# Fitting a nanobody to an arginine-rich helical surface

An arginine offers a binder a positive charge to pair with, a flat tip to stack against and a greasy stem to lean on. Which of these should a designer use? The question matters for a thioredoxin-like fold domain-containing protein from Thermoproteaceae, where a largely helical site mixes arginines with aromatic, small polar and acidic side chains.

The target sequence: MDIEVFVHPTCSTCHALLQRLHRWGLMDKVRIIDTSRDPYMAIERGVRSVPSIFINGELMFAGIIDFNELHAILTGSNKPSQSVEEDELIQAFLRGVLDSVATALWLYVNEDCSALLRDEKTLKAMMGIGDEELRRFIKSAAKMDCSALVSRNEESFLRVIATNFTREVYWVLGAMKWENVGRLYTRESLAHWMIVRSALGRVGLRPHRLSEPVFSSKVAKVQDYLGRNFDELMSKVIKEQEEIAKDWPKLV

The starting nanobody: QVQLVESGGGSVQPGESLRLSCQASGRTFLISAIAWYRQAPGKQRELVARIDNRRYIYYGDSAWGRFTISRDNTRNTVYLQMTSLNVEDTAVYYCNGETSLPAAYLDEDDYWGRGTQVTVSS

Residues are numbered sequentially along each chain, not by an antibody scheme. All structures and changes in binding here are predictions, not measurements. Each mutant is built on the current lead, initially the starting nanobody, and compared with it.

## E98D and Y105G

What happens when CDR3 is trimmed by E98D and Y105G? The predicted loss is large, and the mutant cannot be placed reliably on the target. In the lead, binder E98 lies against target R20 and W24, hydrogen-bonding to the latter, while binder Y105 rests on target S156, R159 and V160. Aspartate may fall short and glycine has no side chain, so either swap could be responsible.

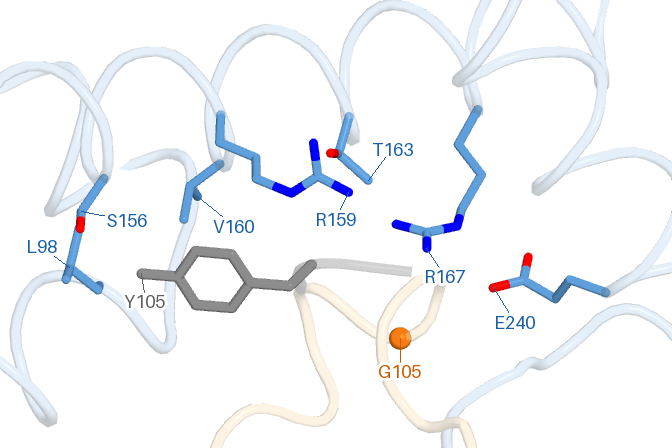
Y105G on the earlier design's pose near target S156, R159 and V160, with the old side chain gray, the new residue orange and the target blue. In every panel, a dashed line is a polar contact in that particular model; the description keeps to bonds found in a majority of the models.

## D52N and R55E

Can CDR2 accept the charge changes D52N and R55E? They are predicted to weaken binding greatly, with no trustworthy pose. The lead's D52 touches target N68, and its R55 hydrogen-bonds to target Q82 and the S83 backbone while pairing with target E88. A glutamate facing E88 could turn attraction into repulsion, though D52N may also contribute.

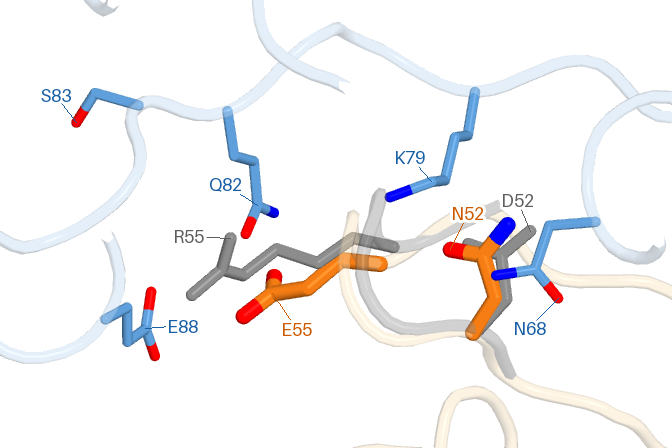
R55E and D52N on the earlier design's pose, with target N68, Q82, S83 and E88.

## D107W and D109Y

How do the aromatic swaps D107W and D109Y fare in CDR3? The predicted effect is positive, and this mutant becomes the current lead. Binder position 107 trades a salt bridge with target R159 for packing against T163, K236 and E240. Binder position 109 gives up its salt bridge with target R23 but still touches A16 and bonds to R20 through its backbone. Covering surface with rings may be worth more here than exposed ion pairs, which compete with water.

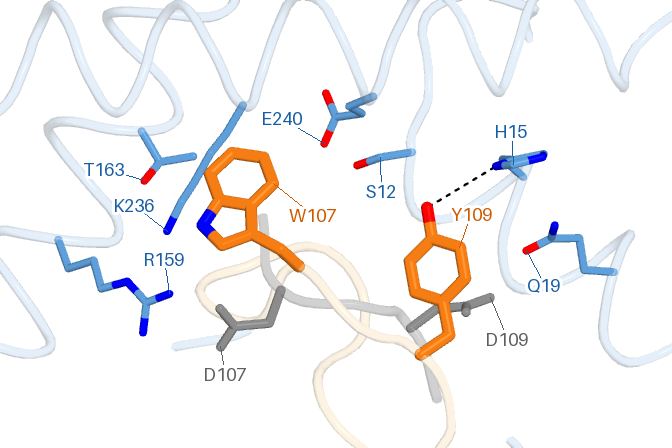
D109Y and D107W, with target H15, Q19, R159, T163, K236 and E240.

## Y56P and D110T

What about Y56P in CDR2 with D110T in CDR3? The calculation strongly disfavors them and finds no dependable pose. The lead's Y56 spreads over target A72, N78, K79 and P80, and its D110 pairs with target R23. Proline removes the aromatic ring and constrains the backbone, while threonine removes the charge. Either could be costly.

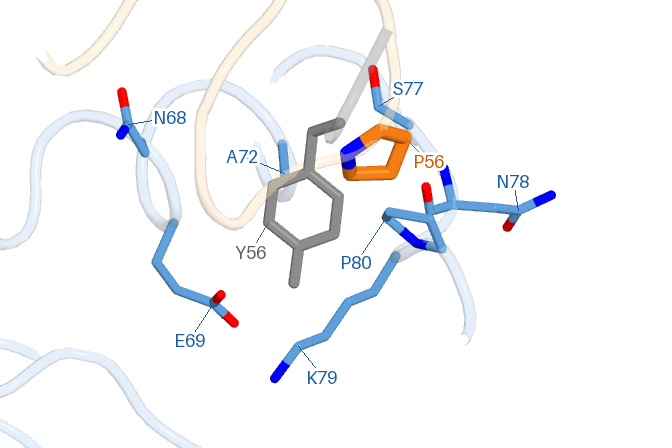
Y56P on the earlier design's pose, with target A72, N78, K79 and P80.

## Y58P and L101Y

Where do Y58P, at the edge of CDR2, and L101Y, in CDR3, take the design? They bring a predicted gain and are carried forward. Binder position 58 lets go of target H71 and T75. At binder position 101, leucine touched target R95 and D99, whereas tyrosine both packs against R95 and hydrogen-bonds to it.

The nanobody also shifts, gaining hydrogen bonds from its D52 to target N68 and from its A104 backbone to target R159, while losing some other CDR2 contacts. The benefit may come from this reseating as much as from either side chain.

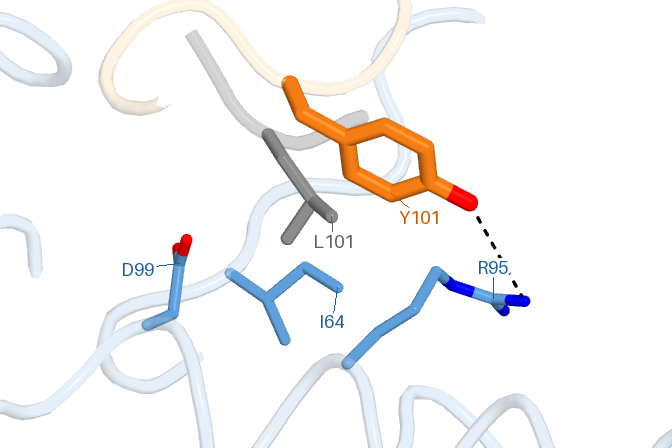
L101Y, with target I64, R95 and D99.

## W107D and Y109D

In this new setting, what does restoring the CDR3 aspartates with W107D and Y109D do? It is computed to be unfavorable, so the rings stay. Binder W107, by now resting on target K239, becomes an aspartate paired with target K236. Binder Y109 had covered target S12, H15, A16 and Q19, but D109 holds no lasting contact, and the pose moves. The new salt bridge apparently cannot make up for the lost packing and hydrogen bonds.

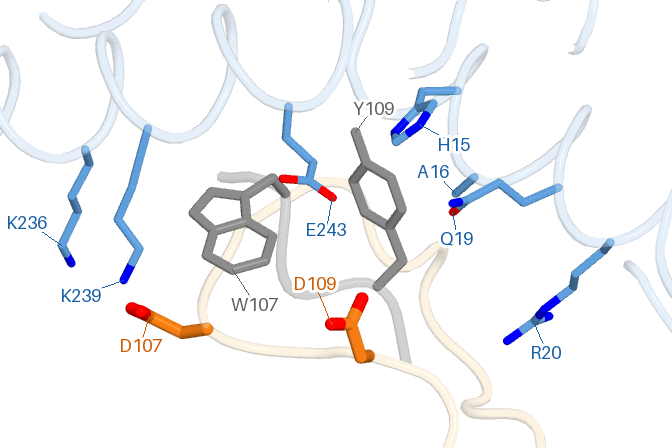
Y109D and W107D, with target H15, A16, Q19, K236 and K239.

## S32D and P102N

What follows from S32D in CDR1 and P102N in CDR3? The pair is predicted to strengthen binding and joins the current lead. Binder position 32 keeps its backbone hydrogen bond to target N68. Binder P102 had touched target A16 and F67, while N102 has no stable partner, and binder D110 loses a salt bridge with target R20. These contacts do not explain the gain.

In this lead, binder Y101 sits against target S12 and T13, hydrogen-bonding to S12.

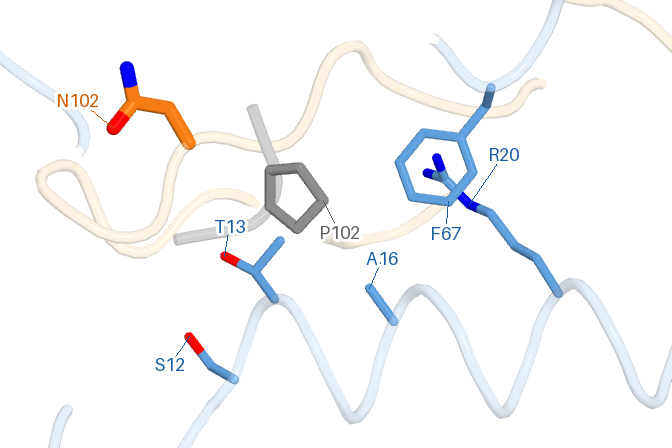
P102N, with target T13, A16, R20 and F67.

## R50T and Y56H

Does CDR2 tolerate the smaller side chains of R50T and Y56H? The result is a large predicted loss, without a credible pose. The lead's R50 lies along target W24, N68 and H71 and hydrogen-bonds to N68, while its Y56 now touches target Q82. Threonine probably cannot span that surface, but the histidine's share is unknown.

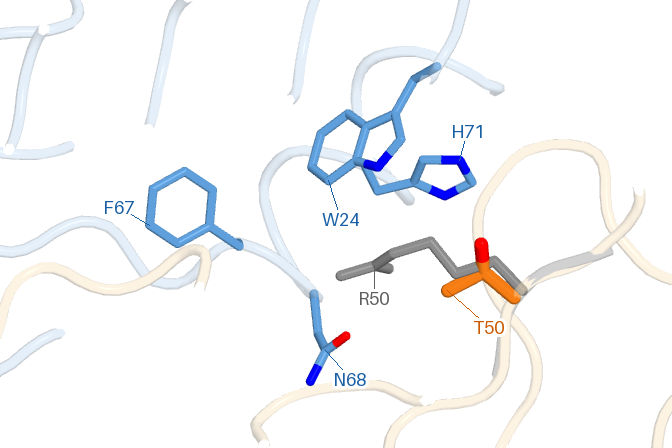
R50T on the earlier design's pose, with target W24, F67, N68 and H71.

## R54E and Y101V

How does R54E in CDR2 combine with Y101V in CDR3? The predicted effect is negative, and the lead stands. Binder position 54 switches its salt bridge from target D66 to K79. Binder V101 packs against target T13, A16 and F67 but cannot make tyrosine's hydrogen bond to S12. Binder D52 also loses its bond to target N68, so the new contacts seem to be a poor trade.

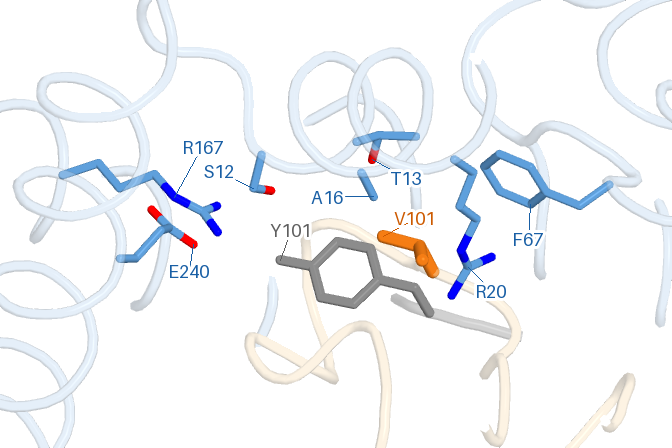
Y101V, with target S12, T13, A16 and F67.

## D32E and Y56L

What comes of D32E in CDR1 and Y56L in CDR2? The calculation disfavors the pair. Binder E32 preserves the backbone bond to target N68, but L56 drops tyrosine's contact with target Q82. Farther away, binder Y101 loses packing on target S12, and binder Y109 its hydrogen bond to target H15. The cost may therefore be spread across the interface.

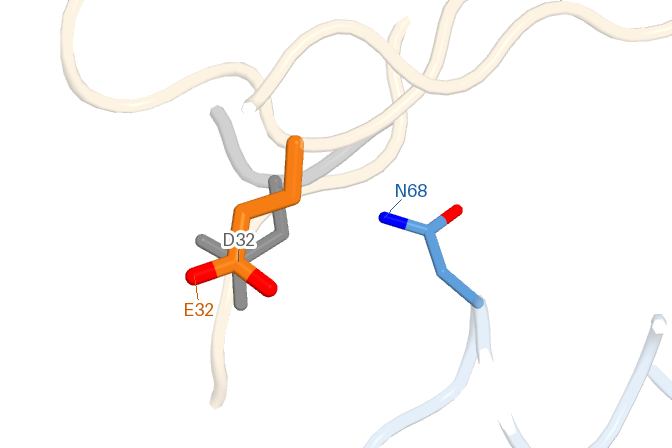
D32E beside target N68.

## D52E and Y101R

What if CDR2 takes D52E and CDR3 takes Y101R? Binding is predicted to weaken sharply. Binder E52 still touches target N68 but no longer hydrogen-bonds to it, and R101 finds no steady partner in place of target S12 and T13. The pose shifts, breaking CDR3 backbone bonds to target R159 and R167. Glutamate may be too long, and arginine may be unwelcome on an already positive surface.

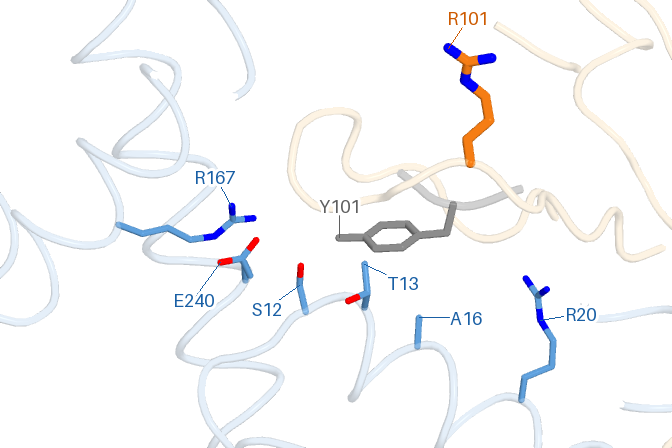
Y101R, with target S12, T13, R20 and R167.

## T99P and Y101I

How does CDR3 respond to T99P and Y101I? They are computed to be strongly unfavorable. Binder P99 retains the backbone bond to target R20, and I101 nestles against target T13, A16, R20 and F67 without bonding to S12. The nanobody moves, and its Y109 loses hydrogen bonds to target S12 and R20. As with valine, hydrophobic packing at 101 seems insufficient, although proline may also distort the loop.

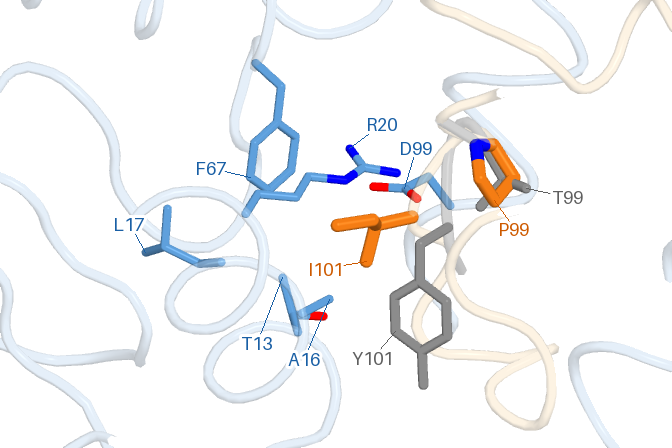
Y101I and T99P, with the old binder laid onto the new pose near target T13, A16, R20 and F67.

## N96H and Y101W

Is there room in CDR3 for N96H and Y101W? The predicted effect is strongly negative. Binder position 96 only grazes target R23, before and after. Binder W101 leaves target S12 and T13 and merely brushes R95, while the shifted loop loses backbone bonds to target T163 and R167. Tryptophan's larger ring may not fit where tyrosine does.

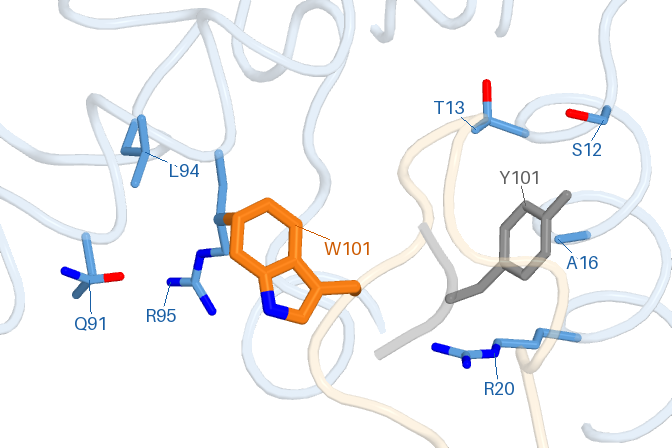
Y101W, with target S12, T13 and R95.

## A33T and Y105Q

What do A33T in CDR1 and Y105Q in CDR3 bring? A steep predicted loss follows, with the pose left uncertain. The lead's A33 only skims target N68, but its Y105 hydrogen-bonds to target S156 and packs against R159, which its backbone also bonds to. Glutamine, like glycine earlier, lacks a ring to lay on that arginine. This suggests the ring matters, though neither swap is tested alone.

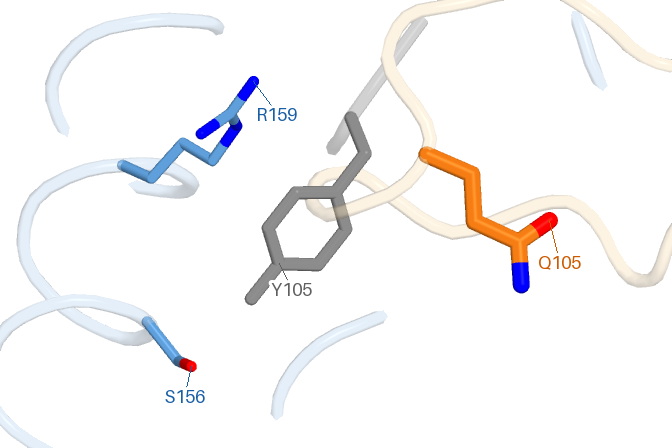
Y105Q on the earlier design's pose, with target S156 and R159.

## I57A and Y109F

What is the effect of I57A in CDR2 with Y109F in CDR3? The pair is predicted to weaken binding and is not kept. Binder position 57 has no persistent target contact in either form. Binder Y109 hydrogen-bonds to target H15 and the S12 backbone and lies over H15, A16 and Q19, whereas F109 only grazes H15. The hydroxyl plausibly holds the ring in place, though I57A could act indirectly.

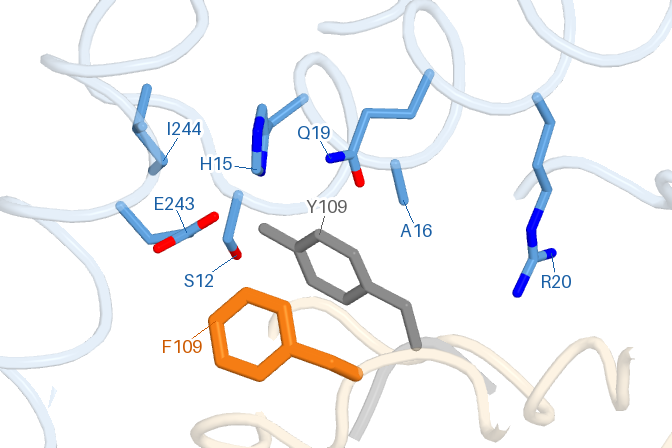
Y109F, with target S12, H15, A16 and Q19.

## The resulting design

The best design carries S32D, Y58P, L101Y, P102N, D107W and D109Y. It shows a large predicted gain over the start, with a confidently modelled interface.

Its sequence: QVQLVESGGGSVQPGESLRLSCQASGRTFLIDAIAWYRQAPGKQRELVARIDNRRYIPYGDSAWGRFTISRDNTRNTVYLQMTSLNVEDTAVYYCNGETSYNAAYLWEYDYWGRGTQVTVSS

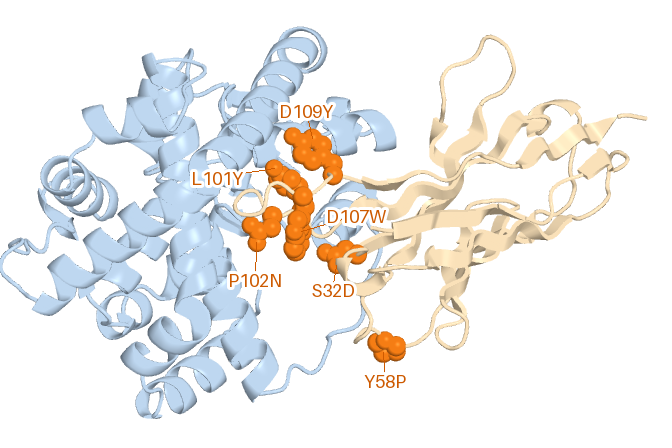
The whole final complex, with the target pale blue, the binder pale orange and the side chains that differ from the start as orange spheres.

## What this target wants

Because the swaps come in pairs, preferences at single positions remain inferences. In CDR3, the predictions favor tyrosines that both pack and hydrogen-bond: binder Y101 at target S12 and T13, Y105 at target S156 and R159, and Y109 at target S12, H15, A16 and Q19. Binder W107 is favored alongside Y109, but has no steady contact in the final model.

Around target W24, N68 and H71, the predictions favor keeping the long binder R50 and the short D52, with an aromatic Y56 nearby at target Q82. The favored designs also retain binder E98 against target R20 and W24, R54 paired with target D66, and D110 paired with target R23. The backbone of binder residues 103 to 105 bonds to target R159, T163 and R167, so loop shape appears to matter too.

The calculations argue against replacing those tyrosines, even with other aromatics, against reversing the positive charges in CDR2, and against restoring aspartates at binder positions 107 and 109 simply because the target is positive. They favor a few well-placed salt bridges around rings that cover the surface and hydrogen-bond to it.